A nanobody against a phage protein

The nanobody covered a patch of its target, a phage protein, where a helix and the loop after it lie beside a beta strand. The patch offered aromatic and aliphatic side chains, exposed backbone along the strand, and positively charged arginines. All structures and binding effects described here came from computer prediction, with no laboratory measurement behind them.

Target sequence: MSKEQIYKLLKAQEYLPGSIRWRHGSLNEHADDMDRVRFTTPEGKSYVIEYHTFLEGHKTFSDVYDIIEIDPAKQMIAG

Starting nanobody: QVQLQESGGGLVQPGGSLRLSCAASGTSVSKNLMGWYRQAPGKERELVASIFPVGALLYAESVEGRFTISRDNVKNTLYLQMNSLKPEDTAMYYCRDNYLNSWGQGTQVTVSS

Modelled complex:
């Protein structure tokens, strides 16, 4: 699955609270207040999904700021 | 009529392991987005792990590498294998069918020395 497919899956399943939006490359004003989850594709590729859920007026939004692939090779090198 | 029945909770020492089960009826653990959630006293219910129909897995960062969600489509049962348990994992654990917004009654997990 690509990052775009991961986002579409989260949105279609209404997995995050409220209205789900992808903030492609936008400056993250909430960097100190980010939520993170680990996502593993059926092929076994691992990602960290960074998002922020907030209330704007009377509506809840979940802004996805990044979907970051975890690179196991760098973890092995760090030894 | 959807029913989700959790079991496998208990008292365990730090570093121990537990396996939770969620027997489902009236729904399918393979066709719907299924998950485990937990709620500690005085806290909001939070996501622990989810398994999507396509087989993708999602974990809260605090449990990644320690917990494993799985399913058995023949027994129509969802599992949560919990290893390296910590006191902060103490909570009531709930099975959820995310599509139907159906919840089990919960099973208590207590991690204490």
């Amino acid at each position: 699955m690509s990052k775009e497919q991961i986002y579409k899956l989260l949105k279609a399943q209404e997995y995050l609270p409220g209205s789900i939006r992808w903030r492609h490359g936008s400056l993250n004003e909430h960097a100190d207040d980010m939520d993170r989850v680990r996502f593993t594709t059926p092929e076994g590729k691992s990602y960290v999904i960074e998002y922020h859920t907030f209330l704007e007026g009377h509506k809840t939004f979940s802004d996805v700021y990044d979907i970051i692939e975890i690179d196991p090779a760098k973890q092995m090198i760090a030894g | 009529q959807v029913q989700l029945q959790e079991s496998g909770g208990g008292l365990v020492q730090p570093g121990g392991s537990l396996r939770l089960s969620c027997a489902a009826s009236g729904t399918s653990v393979s066709k719907n987005l299924m998950g485990w959630y937990r709620q500690a006293p005085g806290k909001e219910r939070e996501l622990v792990a989810s398994i999507f129909p396509v087989g993708a897995l999602l974990y809260a960062e605090s449990v990644e590498g320690r917990f494993t969600i799985s399913r058995d489509n023949v027994k129509n049962t969802l599992y949560l294998q919990m290893n390296s348990l910590k006191p902060e994992d103490t909570a009531m654990y709930y099975c959820r069918d995310n599509y139907l917004n159906s919840w089990g009654q919960g099973t208590q997990v207590t991690v204490s020395s």

Residues are numbered sequentially along each chain, without an antibody scheme. In the starting model, binder residues Leu33, Leu47, Ser50, Phe52 and Leu58 surrounded target Tyr15. Binder Leu57 and Tyr59 made backbone hydrogen bonds to target Thr40 and Arg38, while framework Glu61 and Glu64 formed salt bridges with that arginine. Each candidate was compared with the working design, the best one up to that point. Mutations always refer to the binder.

For this binder, serine in place of Lys31 with proline in place of Leu33, both in CDR1, was predicted to hinder binding greatly. Lys31 had no stable contact, but Leu33 had rested against target Gln13 and Tyr15. Proline may have removed that support or distorted the backbone, though no reliable pose emerged to check this.

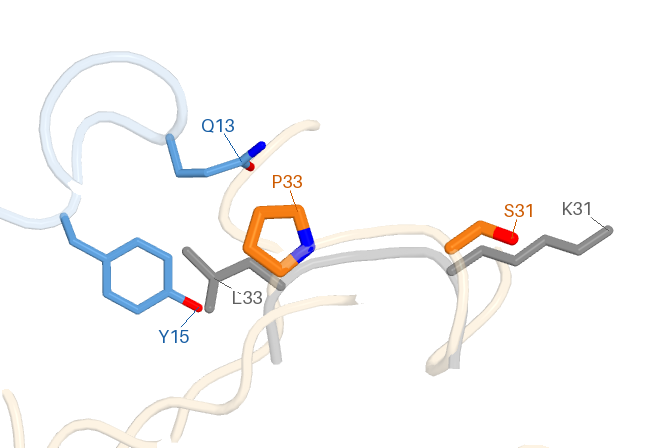
Serine at 31 and proline at 33 near target Gln13 and Tyr15, with old side chains gray, new ones orange and target residues blue. Only one of the repeated predictions is pictured each time, with dashes for its possible hydrogen bonds; the text follows the consensus of the predictions, so the two can differ.

With isoleucine in place of Phe52, in CDR2, predicted binding was far weaker. The ring had lain against target Leu9, Gln13, Tyr15 and Phe39, and the candidate could not be placed with confidence. A shorter, branched side chain probably could not span this largely hydrophobic site.

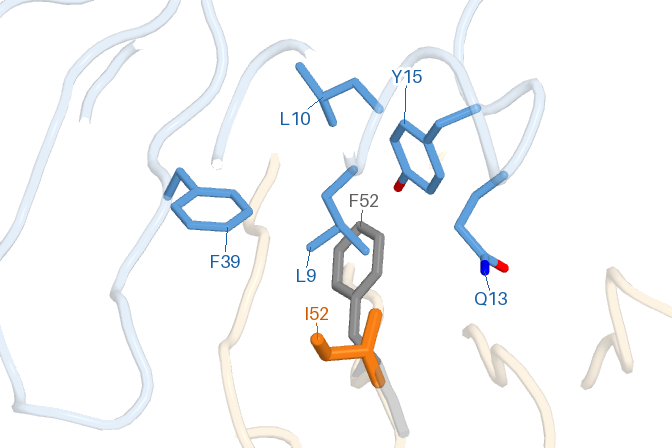
Isoleucine at 52, laid onto the earlier pose, near target Leu9, Gln13, Tyr15 and Phe39.

Introducing leucine in place of Tyr59, in CDR2, lowered predicted binding. The backbone hydrogen bond to target Arg38 survived, so the contacts did not explain the loss.

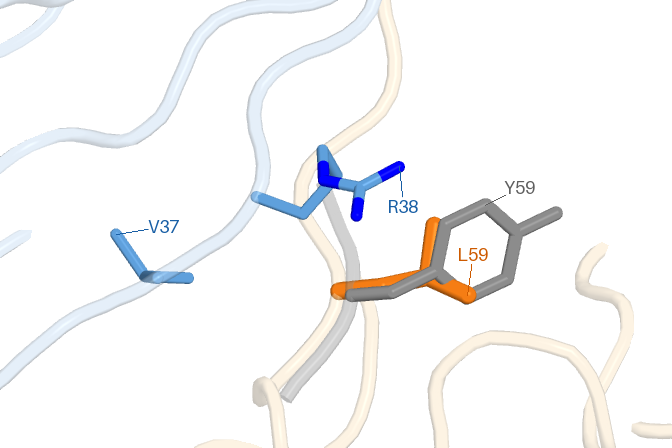
Leucine at 59 beside target Val37 and Arg38.

Tyrosine in place of Phe52, with threonine in place of Tyr99 in CDR3, was predicted to hinder binding severely. The pose became uncertain. Tyr99 had made no lasting contact, which suggests that the site around target Leu9 and Phe39 had no room for a hydroxyl, although the mutations were not separated.

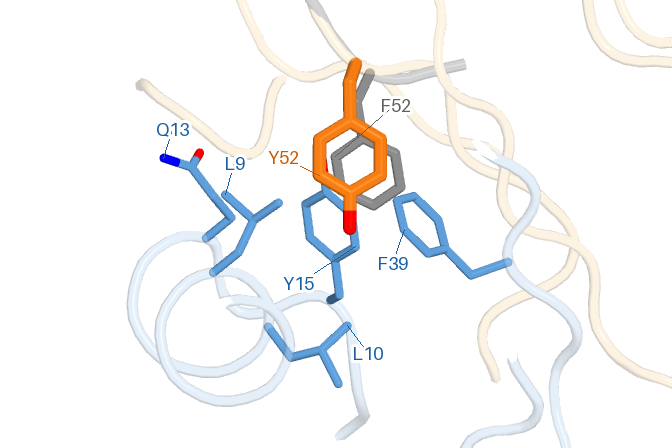
Tyrosine at 52 near target Leu9, Gln13, Tyr15 and Phe39.

Following a switch to asparagine in place of Val54 and isoleucine in place of Leu57, both in CDR2, the binder was predicted to bind more weakly. Val54 had only grazed target Leu9 and Pro42, whereas Leu57 had paired with the backbone of target Thr40. Branching near the main chain might have disturbed that pairing, but the model gave no dependable pose.

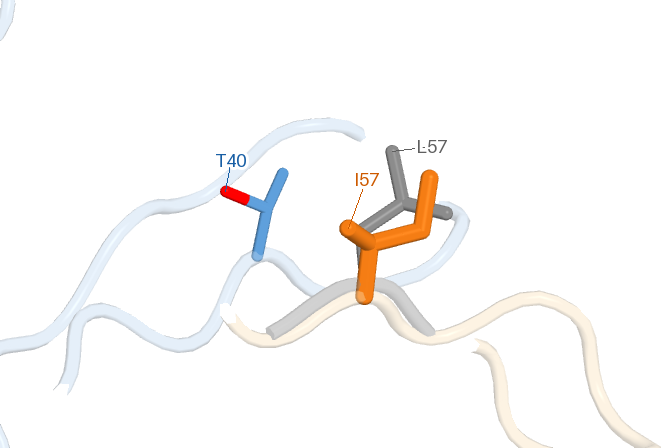
Isoleucine at 57 beside target Thr40.

Introducing threonine in place of Leu33 and valine in place of Phe52 sharply lowered predicted binding, leaving no convincing pose. Both changes shortened side chains that had covered target Gln13 and Tyr15, plausibly leaving too little hydrophobic contact.

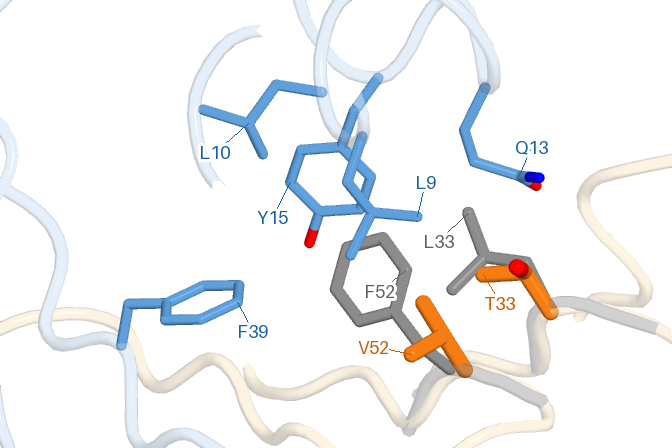
Threonine at 33 and valine at 52, laid onto the earlier pose, near target Gln13, Tyr15 and Phe39.

For this binder, phenylalanine in place of Leu57 was predicted to hinder binding greatly. Leucine's bond to target Thr40 had involved only backbone, so it did not explain why the new side chain left the pose unresolved.

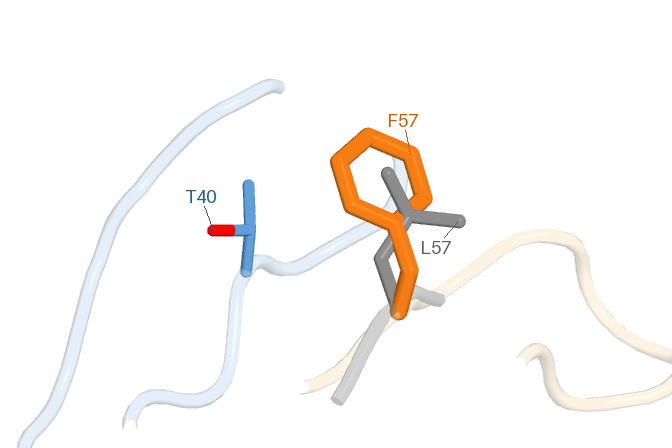
Phenylalanine at 57 beside target Thr40.

With serine in place of Ala56 in CDR2 and serine in place of Asn98 in CDR3, predicted binding was much weaker. Ala56 had nestled against target Phe39 and Pro42, and Asn98 had brushed target Gln13. A hydroxyl may have suited alanine's nonpolar niche poorly, but without a trustworthy pose either mutation could have been responsible.

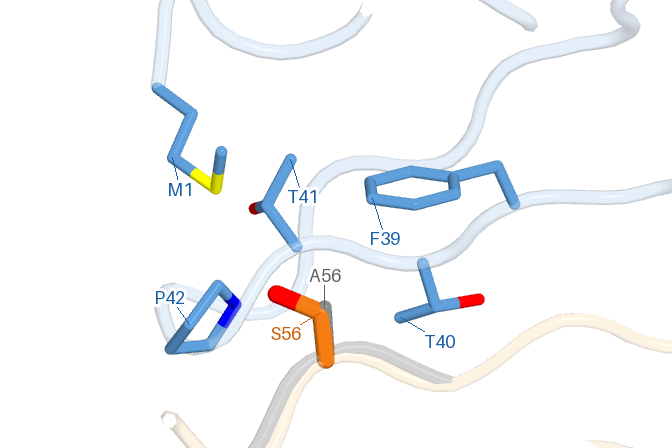
Serine at 56, laid onto the earlier pose, near target Phe39 and Pro42.

Introducing proline in place of Leu33 and asparagine in place of Val54 lowered predicted binding. No firm pose was found. Leucine's packing against target Gln13 and Tyr15 seemed a more likely loss than valine's glancing contact with target Leu9 and Pro42.

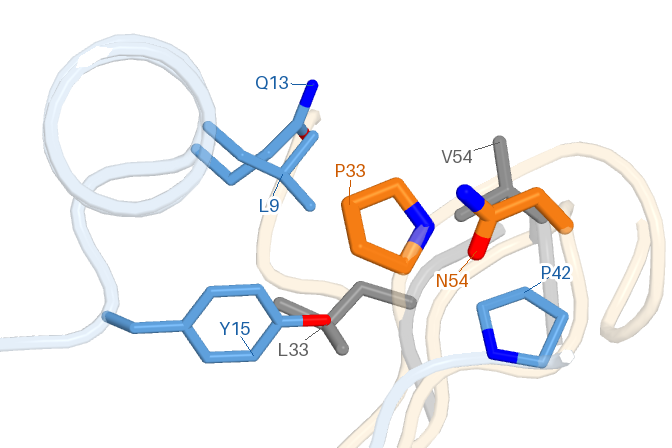
Proline at 33 and asparagine at 54 near target Leu9, Gln13, Tyr15 and Pro42.

Tyrosine in place of Leu33, with isoleucine in place of Phe52, was predicted to hinder binding severely. The pose was again uncertain. Isoleucine alone had already done similar harm, so the ring at 33 evidently did not replace the one lost beside target Tyr15.

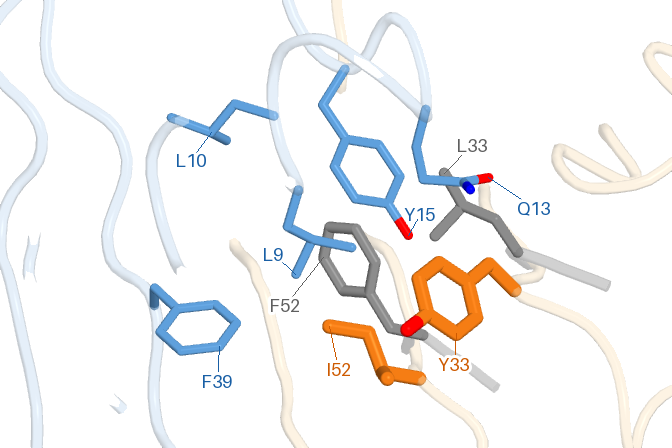
Tyrosine at 33 and isoleucine at 52 near target Gln13, Tyr15 and Phe39.

With isoleucine in place of Leu58, in CDR2, the binder was predicted to bind more strongly. Both residues lay against target Tyr15, Val37 and Phe39, and binder Glu61 lost its salt bridge to target Arg38, so the contacts did not account for the gain. Isoleucine's preference for extended backbone may have helped. This candidate became the working design.

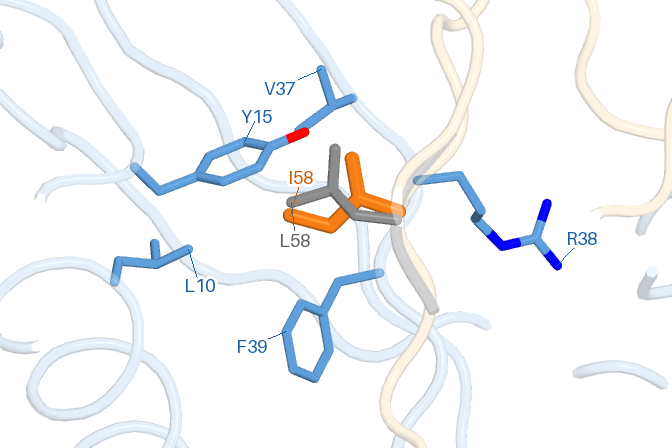
Isoleucine at 58 near target Tyr15, Val37 and Phe39.

Introducing threonine in place of Leu33 and leucine in place of Phe52 greatly lowered predicted binding. In the working design, both original residues had touched target Tyr15, and Phe52 had also reached target Leu9 and Gln13. The candidate had no reliable pose, consistent with a need for the flat ring at 52.

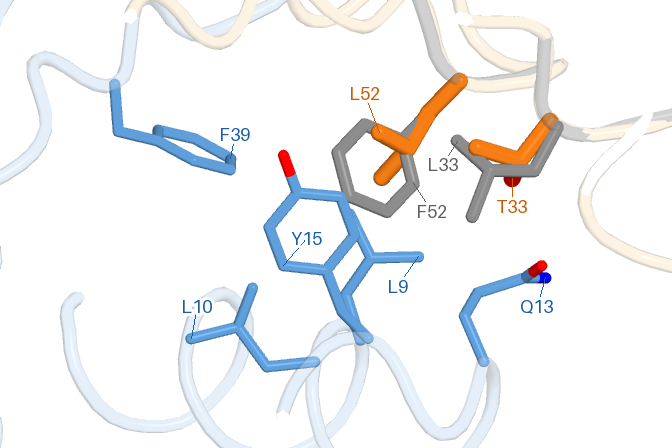
Threonine at 33 and leucine at 52, laid onto the earlier pose, near target Leu9, Gln13 and Tyr15.

For this binder, lysine in place of Ser50, in CDR2, was predicted to hinder binding severely. Serine had sat against target Tyr15 and hydrogen-bonded to it. A long, charged side chain probably crowded that spot, and the model could not settle on a pose.

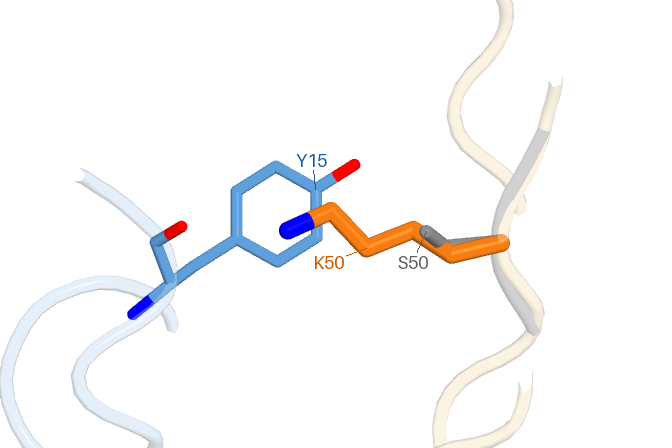
Lysine at 50, laid onto the earlier pose, beside target Tyr15.

With glycine in place of Ser50 and valine in place of Ile58, predicted binding was far weaker and the pose doubtful. Together they removed a hydrogen-bonding partner of target Tyr15 and trimmed the side chain against target Tyr15, Val37 and Phe39, perhaps leaving the tyrosine poorly held.

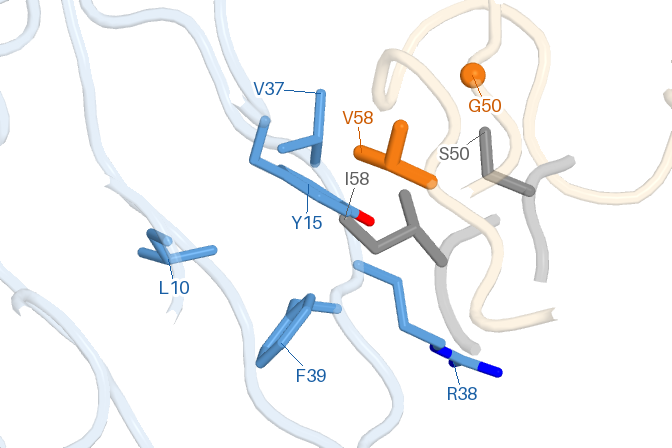
Glycine at 50 and valine at 58 near target Tyr15, Val37 and Phe39.

Introducing isoleucine in place of Val54 and aspartate in place of Tyr59 raised predicted binding. Ile54 packed against target Met1, Leu9 and Pro42, where valine had made only slight contact. Asp59 kept the backbone bond to target Arg38 and added packing and a salt bridge to it, while binder Glu64 let go of that arginine. Either mutation could have supplied the gain, and both were carried into the working design.

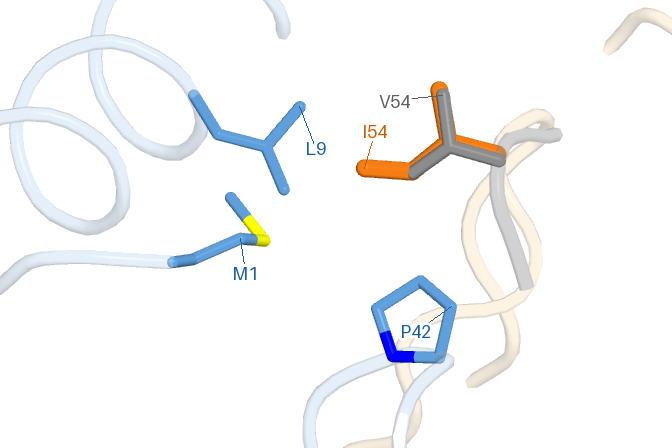
Isoleucine at 54 near target Met1, Leu9 and Pro42.

Tryptophan in place of Gly55, in CDR2, with methionine in place of Asp59 was predicted to hinder binding greatly. No credible pose remained. Methionine could not keep the salt bridge to target Arg38, and tryptophan may have crowded a turn where glycine had just skimmed target Pro42.

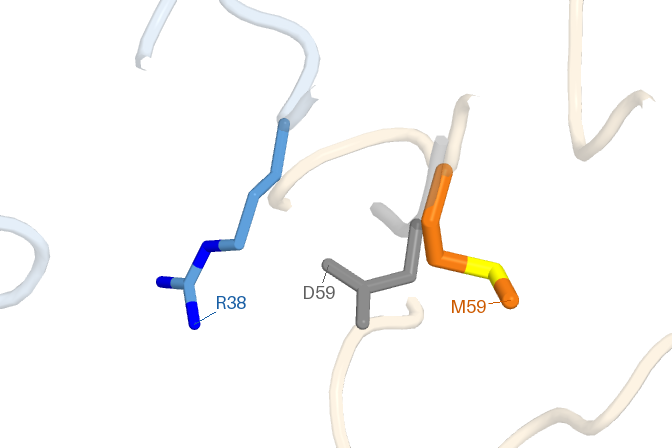
Methionine at 59 beside target Arg38.

With asparagine in place of Ile54 and serine in place of Ile58, the binder was predicted to bind more strongly. Asn54 only grazed target Met1, Leu9 and Pro42. Ser58 gave up target Val37 and Phe39 but hydrogen-bonded to target Tyr15, which binder Ser50 no longer touched. Binder Phe52 gained contact with target Leu10, binder Pro53 met target Gln13, and binder Asn98 bonded to that glutamine's backbone. The binder seemed to have settled closer to the helix, though neither mutation could be credited alone. Both were kept.

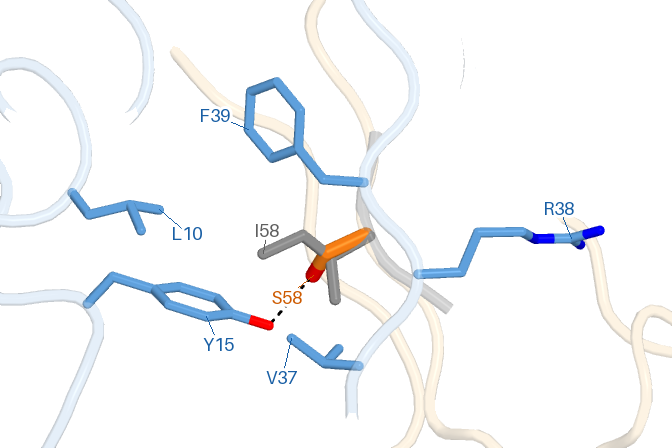
Serine at 58 near target Tyr15, Val37 and Phe39.

That candidate was the best overall, with a confidently modelled interface and far better predicted binding than the start. It differed from the starting nanobody by Asn54, Ser58 and Asp59.

Final nanobody: QVQLQESGGGLVQPGGSLRLSCAASGTSVSKNLMGWYRQAPGKERELVASIFPNGALSDAESVEGRFTISRDNVKNTLYLQMNSLKPEDTAMYYCRDNYLNSWGQGTQVTVSS

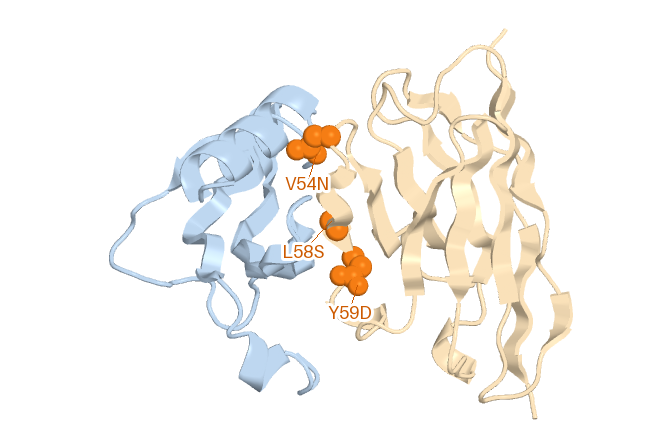
The final complex, with the target pale blue, the binder pale orange and the changed side chains as orange spheres.

The predictions favored a binder that surrounded target Tyr15 and paired with the neighboring strand, mainly through CDR2. They favored phenylalanine at binder position 52, against target Leu9, Leu10, Gln13, Tyr15 and Phe39, and a serine at 50 or 58 to hydrogen-bond to the tyrosine. Leucines at 33 and 47 and alanine at 56 supplied nonpolar packing, although 47 was never varied and 33 and 56 never alone. Along the strand, the preferred design had leucine at 57 for the backbone bond to target Thr40 and aspartate at 59 to meet the charge of target Arg38. Position 54 could be hydrophobic or polar, depending on the accompanying changes. The predictions argued against aliphatic replacements at 52, lysine at 50, phenylalanine at 57 and leucine at 59, and less directly against tyrosine at 52, proline at 33 and bulk at 55.